The target was a CaiB/BaiF family protein from a Myxococcales bacterium, or possibly one domain of it. The binding site lay on loops, where Phe27, Leu39, Phe40 and Tyr52 offered aromatic and aliphatic surfaces beside the charged Glu28 and Arg37 and the polar His64.

Target sequence: MDARTFERELSRLRERAGAARGTPECFESTGCQNCSRCLFCTDCRDSHGCTYAVACVGCTFLTHARGCTACHKGTHLVDCTRCVDSRYLEACTDCADCTYCFGCVGLVGKEFHLLNQPYDRKTWFRLVAALRAERG

Starting design: SDRQLRRIERRALRKLRRQGFDVNSPEFRRRLRRLRRFMRGLFEDEPYSYEVYEQPVLILAERFEREQREKQ

Predicted structure:
């Protein structure tokens, strides 16, 4: 087998693999590129298995997400990057297994943190609500 | 199985009905049938728990209500 034949066959295999799923790529989604198994998503790219995600890139298995990059397995994430297994995060980076965190970086298994500092539930919600109103 | 999807769907619709959502709207029902067909395809290809179907149904209802308000 010569190199030209090899390259042609490799190209054909790659093309077939890209089309191999056989299911609709996304459901009721618009403006999405290179996405699969996404439902109700808008303007997402390179994402898989997301539901009600807006402007997410390279994300998997998110639900209720906006503006996230490289996040996986989570819900209610806003403007997060490289967060996994987390929920109710906003403006967080490199967090895992976190819940109710705002503006946090590199936390694992934390709740009710803001700028990496812990707060009680009532105070956390009050501070976050004020920040959201200012940041608008 | 289709029986399992329908069970989860009925549960989701019951929750929506308690919240005052009109589960019998013809337009909503048509989109729900499409959603069910889409989800059935996913469960044939991947080992998902059928319980994951509930959230998409609830989200579809939220989208439907928002779209109806925006038509006004």
């Amino acid at each position: 087998m010569d190199a030209r034949t090899f390259e042609r066959e490799l190209s054909r295999l790659r093309e077939r693999a890209g089309a191999a799923r056989g299911t609709p790529e996304c459901f009721e989604s618009t403006g999405c590129q290179n996405c699969s198994r996404c439902l109700f998503c808008t303007d997402c790219r390179d994402s898989h298995g997301c539901t009600y995600a807006v402007a997410c890139v390279g994300c998997t298995f998110l639900t209720h997400a906006r503006g996230c990059t490289a996040c996986h397995k989570g819900t209610h994430l806003v403007d997060c990057t490289r967060c996994v297994d987390s929920r109710y995060l906003e403006a967080c980076t490199d967090c895992a297994d976190c819940t109710y965190c705002f503006g946090c970086v590199g936390l694992v298994g934390k709740e009710f943190h803001l700028l990496n500092q812990p707060y009680d539930r009532k105070t956390w919600f009050r501070l976050v609500a004020a920040l959201r109103a200012e940041r608008g | 199985s289709d029986r399992q999807l329908r069970r989860i769907e009925r549960r989701a619709l019951r929750k929506l009905r308690r919240q005052g959502f009109d589960v019998n709207s013809p337009e909503f029902r048509r989109r729900l049938r499409r959603l069910r067909r889409f989800m059935r395809g996913l469960f044939e290809d991947e080992p998902y728990s059928y319980e994951v179907y509930e959230q998409p149904v609830l989200i579809l209802a939220e989208r439907f209500e928002r779209e109806q308000r925006e038509k006004q």

This 72-residue minibinder faced the site with its second and third helices. Every structure and binding outcome described here was computed, and none was measured. Each mutant was compared with the template, meaning the best design up to that point. Residues belong to the binder unless marked as the target's.

## Mutant 1

The first mutant carried p.Glu46Gly/p.Gln55Glu. Glu46, in helix 2, had formed salt bridges with target Arg21 and Arg37, while Gln55, in helix 3, had grazed target Thr63 and His64. The predicted effect was neutral, and the template stayed. Gly46 made no steady contact, but Glu55 hydrogen-bonded to target His64. Either the gain offset the loss or the bridges were worth little.

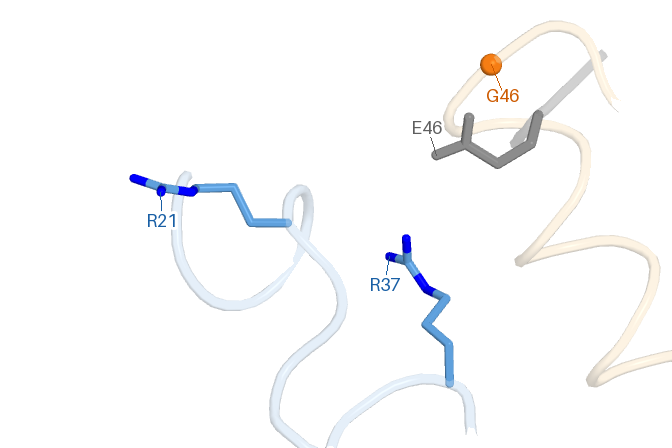
The p.Glu46Gly mutation beside target Arg21 and Arg37, with the old side chain in gray, the new in orange and target residues in blue. Here and below, any dashes link polar atoms that lie close in one sampled model; the description keeps to bonds found in a majority of the models.

## Mutant 2

In p.Phe38Met/p.Arg63Phe, Phe38 had rested against target Cys26, Phe27 and Leu39, and Arg63 had lain on target Phe40 while pairing with target Glu28. The pair was predicted to impair binding severely and was discarded. No reliable binding mode emerged. Flexible methionine may have replaced the flat ring poorly, or phenylalanine may have fitted badly at 63.

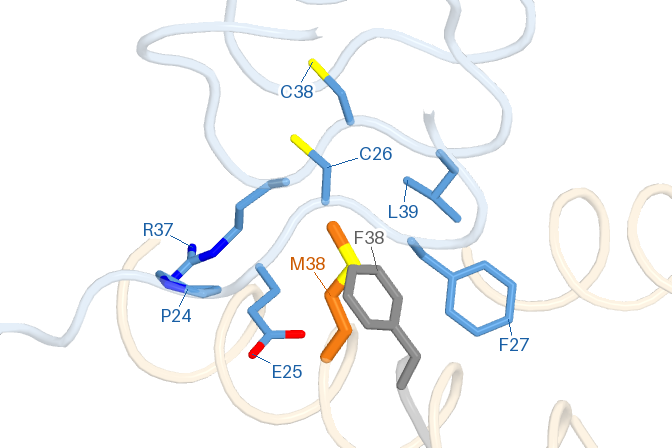
Position 38 in p.Phe38Met, with target Cys26, Phe27 and Leu39.

## Mutant 3

The mutations p.Asp45Tyr/p.Glu46Asp altered two acids that had both paired with target Arg37, Glu46 also reaching target Arg21. They were predicted to be harmless but no help, and were not kept. Tyr45 leaned on target Arg37 and Asp46 retained a salt bridge to it, suggesting that two acids were unnecessary here.

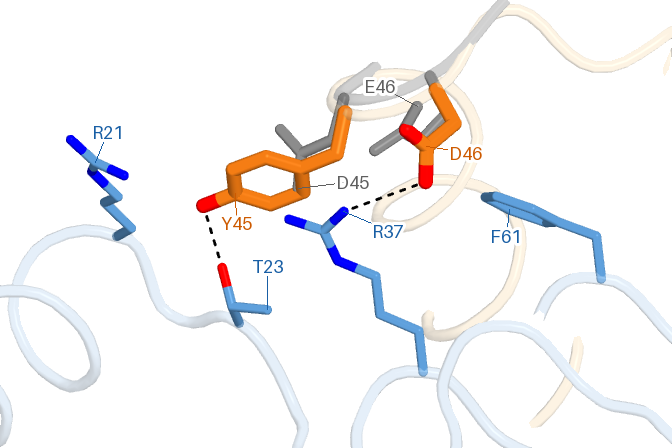
Target Arg21 and Arg37 near p.Asp45Tyr/p.Glu46Asp, with the old binder overlaid on the new pose.

## Mutant 4

Next came p.Arg31Lys/p.Leu60Phe. Arg31 in helix 2 had formed a salt bridge with target Glu28, and Leu60 in helix 3 had touched target Phe40. This mutant was expected to reduce affinity greatly and was set aside. It could not be placed confidently on the target. Lysine preserves charge but lacks arginine's forked hydrogen-bonding group, and phenylalanine is bulkier than leucine; either could have mattered.

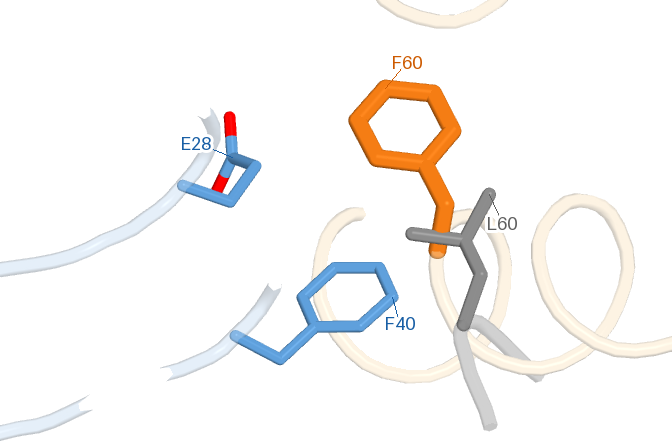
The p.Leu60Phe mutation next to target Glu28 and Phe40.

## Mutant 5

With p.Asp45Gly/p.Glu46Gln, both acids that had paired with target Arg37 became uncharged. Predicted affinity hardly moved, so the template remained. Gly45 had no steady contact, and Gln46 only brushed that arginine. These salt bridges therefore seemed dispensable, perhaps because water competes well for exposed charges.

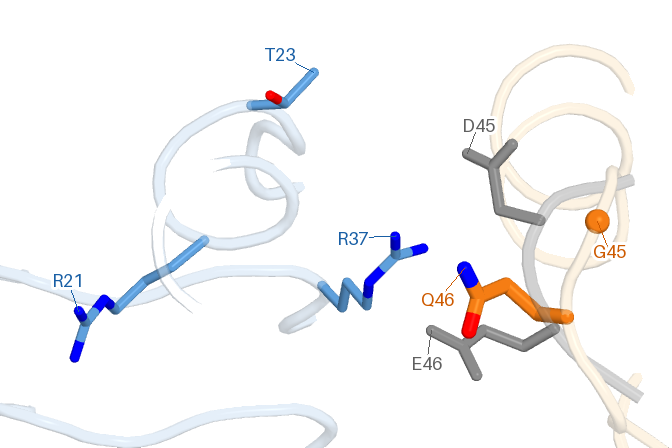
A view of p.Asp45Gly/p.Glu46Gln with target Arg21, Thr23 and Arg37.

## Mutant 6

Both mutations in p.Leu60Trp/p.Glu62Ser fell in helix 3, where Leu60 had met target Phe40 and Glu62 had lacked a steady partner. The predicted effect was strongly negative, and neither was retained. The complex had no dependable pose. A second failure involving a large ring at 60 suggested limited room there, although neither ring was tested alone.

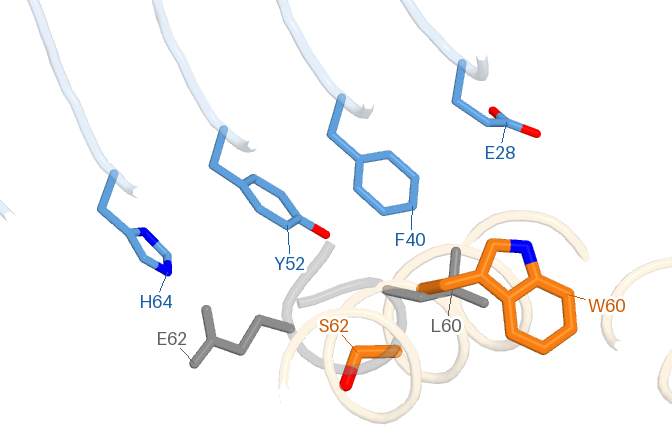
Target Phe40, Tyr52 and His64 around p.Leu60Trp/p.Glu62Ser.

## Mutant 7

The pair p.Tyr48Trp/p.Arg66Lys changed a loop tyrosine that had lain against target Phe61 and a helix 3 arginine with no lasting contact. Binding was predicted to stay much the same, and the template was unchanged. Neither new residue engaged the target steadily, so the aromatic contact at 48 probably contributed little.

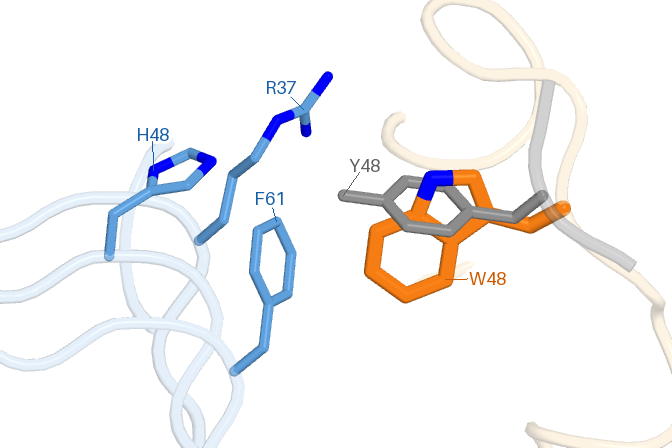
The p.Tyr48Trp mutation with target Arg37, His48 and Phe61.

## Mutant 8

In p.Leu35Arg/p.Arg66Ile, Leu35 of helix 2 had sat against target Phe27, whereas Arg66 had no steady partner. Predicted to be very harmful, the mutant was dropped. No trustworthy placement was found. The likelier cause was the charge at 35, since burying arginine in a nonpolar contact strips it of favorable interactions with water.

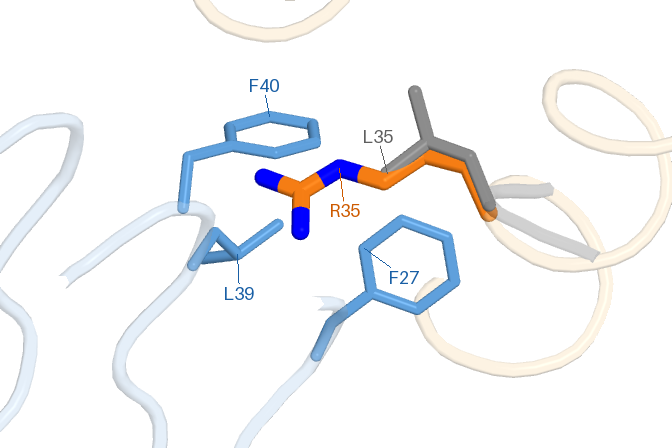
The p.Leu35Arg variant overlaid on the earlier pose, with target Phe27, Leu39 and Phe40.

## Mutant 9

The combination p.Leu35Arg/p.Ile59Glu put charges on both interface helices. Leu35 had touched target Phe27, and Ile59 had nestled among target Phe40, Tyr52 and His64. A steep fall in affinity was expected, and the template stood. The binding mode was again uncertain. Both sites plausibly needed nonpolar side chains, but Arg35 had already appeared in a failed mutant, so the cost of Glu59 was unknown.

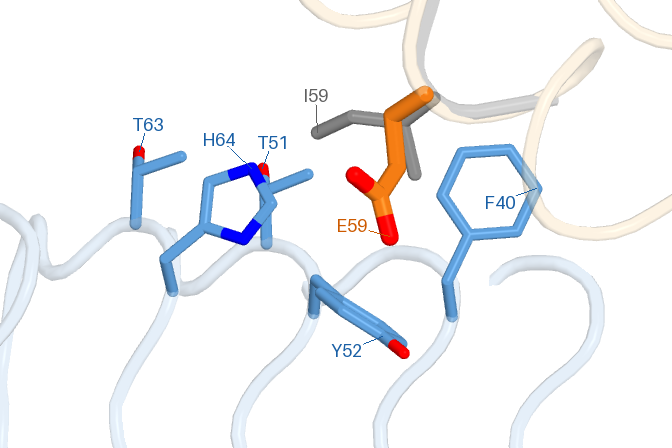
The p.Ile59Glu variant overlaid on the earlier pose, with target Phe40, Tyr52 and His64.

## Mutant 10

Helix 2 received p.Arg34Ile/p.Asp45Glu. Arg34 had lain along target Phe27, and Asp45 had paired with target Arg37. The mutations were predicted to impair binding and were not adopted. The binder shifted, with Ile34 touching target Pro24 and Phe27. Glu45 kept the salt bridge, hydrogen-bonded to target His48 and reached target Phe61. Further contacts appeared elsewhere, so the contacts alone did not explain the decline.

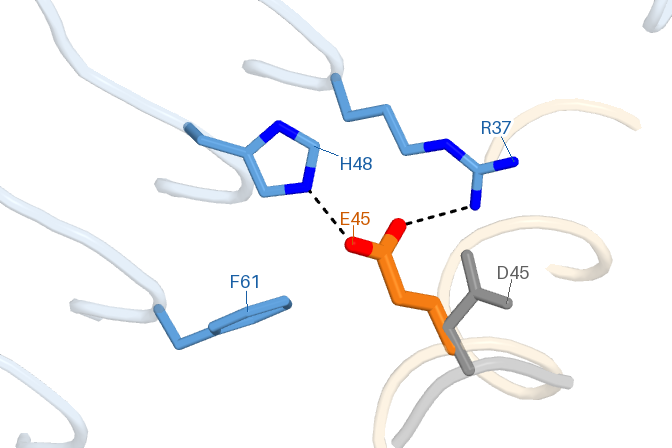
Target Arg37, His48 and Phe61 near p.Asp45Glu, with the old binder overlaid on the new pose.

## Mutant 11

In p.Arg40Gln/p.Tyr48Arg, Arg40 of helix 2 had made no steady contact, while Tyr48 had rested on target Phe61. The pair was expected to enhance affinity and became the template. Gln40 stayed out of contact, Arg48 merely skimmed target Phe61, and Glu46 gained a hydrogen bond to target His48. A small adjustment near the loop may have helped, though neither mutation could be credited separately.

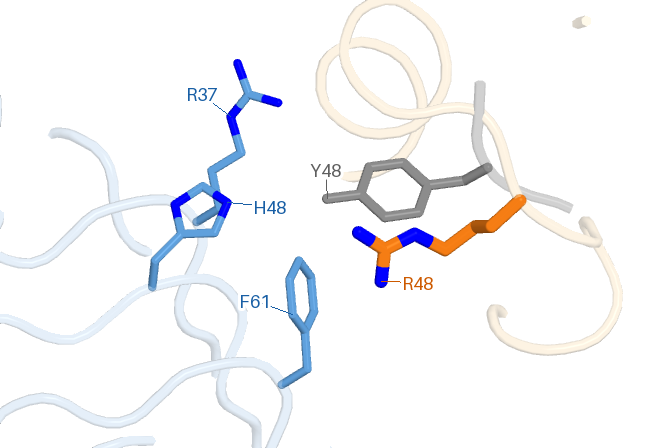
The p.Tyr48Arg mutation beside target Arg37, His48 and Phe61.

## Mutant 12

The mutations p.Pro47Asp/p.Arg63Ile replaced a loop proline without steady contacts and the arginine that had spanned target Glu28 and Phe40. They were predicted to improve binding, and both were carried forward.

Ile63 gave up the salt bridge and settled against target Phe40 and Tyr52, while Asp47 had no steady partner. Leu35 now reached target Phe40, and Glu62 and Arg66 hydrogen-bonded to target His64 and Tyr52, respectively. Asp45 lost target Arg37, and Glu46 lost target His48. A compact, branched side chain may have seated helix 3 better on the aromatic patch, although the loop mutation could also have contributed.

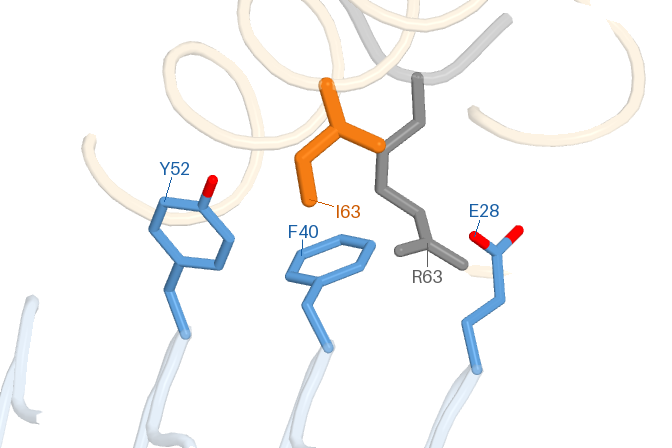
Position 63 in p.Arg63Ile, with target Glu28, Phe40 and Tyr52.

## Mutant 13

Two arginines became aromatic in p.Arg31Trp/p.Arg66Tyr. Arg31 had paired with target Glu28, and Arg66 had lain against target Tyr52 and hydrogen-bonded to it. The prediction was for a large drop in affinity, so the template was retained. No convincing complex formed in the model. Tryptophan could not supply the salt bridge, and a rigid ring at 66 may have added to the damage.

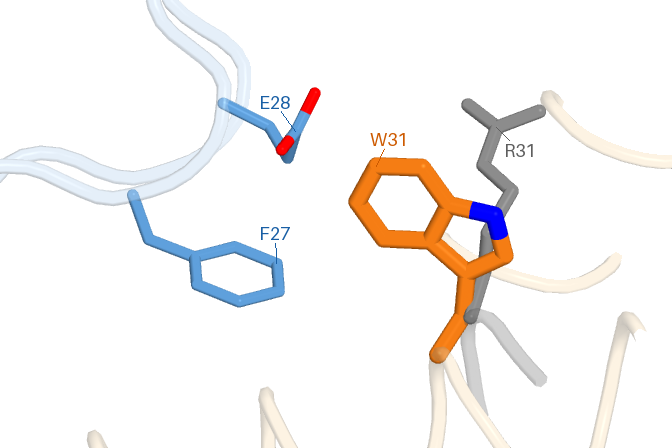
The p.Arg31Trp mutation near target Phe27 and Glu28.

## Mutant 14

The pair p.Glu62Thr/p.Arg66Trp replaced the helix 3 residues that had hydrogen-bonded to target His64 and Tyr52. Its predicted effect was negative, and it was rejected. Neither newcomer held a steady contact, and Ile59 lost touch with target Tyr52. The long polar side chains had probably helped hold this helix against the site.

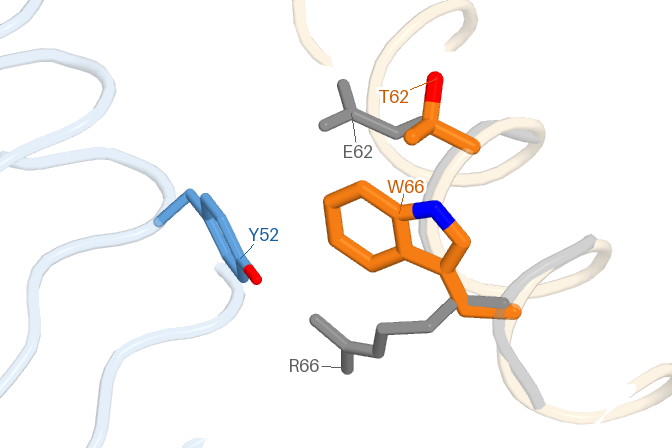
Target Tyr52 beside p.Glu62Thr/p.Arg66Trp, with the old binder overlaid on the new pose.

## Mutant 15

In p.Arg31Tyr/p.Glu46Gln, the original residues had formed salt bridges with target Glu28 and Arg37, respectively. This was predicted to be highly harmful and went no further. Tyr31 touched target Glu28 without pairing charges, and Gln46 had no steady contact. Because Gln46 had been tolerated in mutant 5, albeit on an earlier template, the loss of Arg31 was the stronger suspect.

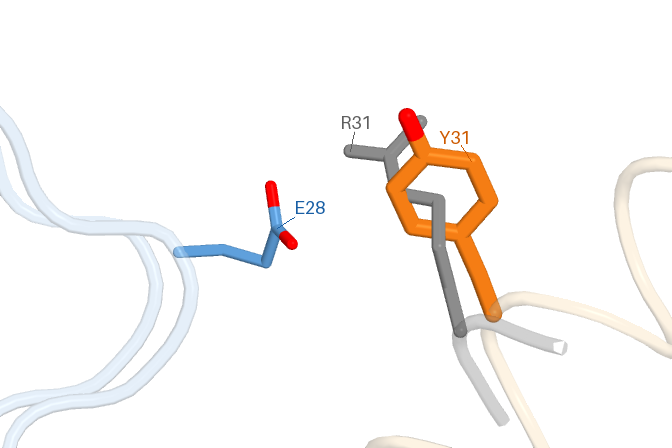
The p.Arg31Tyr mutation facing target Glu28.

## Mutant 16

Next was p.Arg34Leu/p.Gln55Arg. In this template Arg34 had both covered target Phe27 and paired with target Glu28, while Gln55 had grazed target Thr63. The mutant was expected to reduce affinity and was not kept. Leu34 retained only the Phe27 contact, and Arg55 rested on target Thr63. Together with mutant 10, this suggested that an aliphatic residue was an incomplete substitute for Arg34, whose charged tip can interact with both rings and acids.

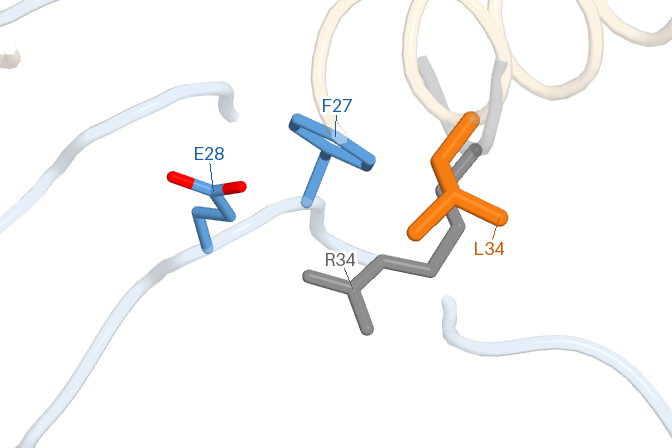
Target Phe27 and Glu28 with p.Arg34Leu.

## Mutant 17

The mutations p.Phe43Ile/p.Asp45Glu changed two helix 2 residues that had no steady target contacts in this template. They were predicted to be helpful and entered the template. Neither new side chain engaged the target steadily, so contacts offered no explanation. Glutamate favors helices more than aspartate does, but it had also appeared in the poorer mutant 10, leaving its role uncertain.

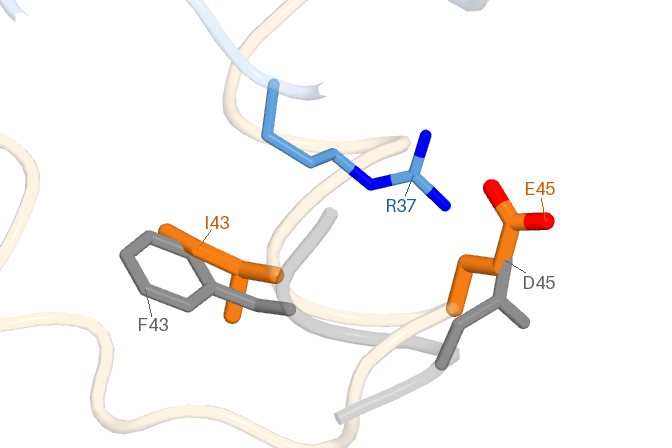
The p.Phe43Ile/p.Asp45Glu mutations with target Arg37.

## Mutant 18

In p.Glu9Gln/p.Arg37Glu, the binder's Glu9 in helix 1 and its own Arg37 in helix 2 had both lacked steady target contacts. Little change in affinity was predicted, and the template stayed. The replacements also remained out of contact, which probably explained why even a charge reversal was tolerated.

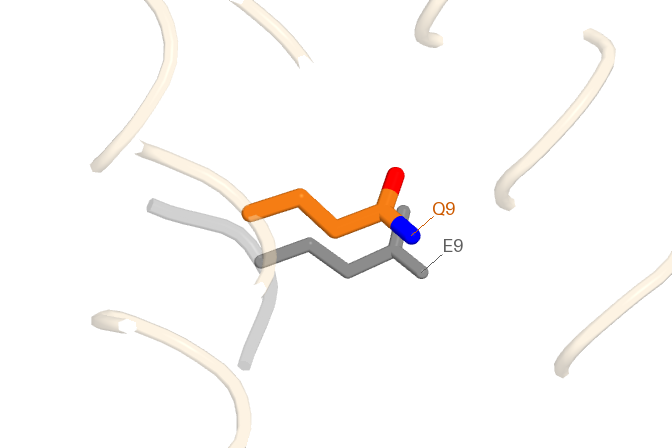
A close-up of p.Glu9Gln, with no target residue near enough to be drawn.

## What the predictions favored

The best design was mutant 17, carrying p.Arg40Gln/p.Phe43Ile/p.Asp45Glu/p.Pro47Asp/p.Tyr48Arg/p.Arg63Ile. It was predicted to bind far better than the starting design, with a confidently modelled interface.

Final design: SDRQLRRIERRALRKLRRQGFDVNSPEFRRRLRRLRRFMQGLIEEEDRSYEVYEQPVLILAEIFEREQREKQ

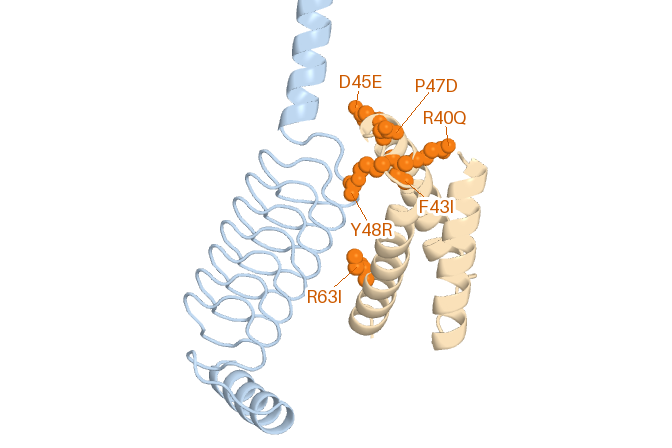
The whole final complex, with the target in pale blue, the binder in pale orange and side chains that differ from the start as orange spheres.

The predictions favored a nonpolar center spread over two helices. Leu35 and Phe38 covered target Phe27, with Phe38 and Pro56 meeting target Leu39. Ile59, Leu60 and Ile63 gathered around target Phe40, and both isoleucines reached target Tyr52.

Around that center, the models favored long polar side chains: arginines at 31 and 34 for target Glu28, glutamate at 62 for target His64, and arginine at 66 for target Tyr52. Leu42 and Glu46 met target Arg37, but acids at 45 and 46 and an aromatic residue at 48 appeared optional.

Because mutations came in pairs, the cautions remained inferences. The predictions argued against replacing Arg31, even with lysine, and against aliphatic residues at 34, charges at 35 or 59, and large rings at 60 or 66. They also disfavored methionine at 38 combined with phenylalanine at 63, supporting instead an aromatic ring at 38 and a compact aliphatic side chain at 63.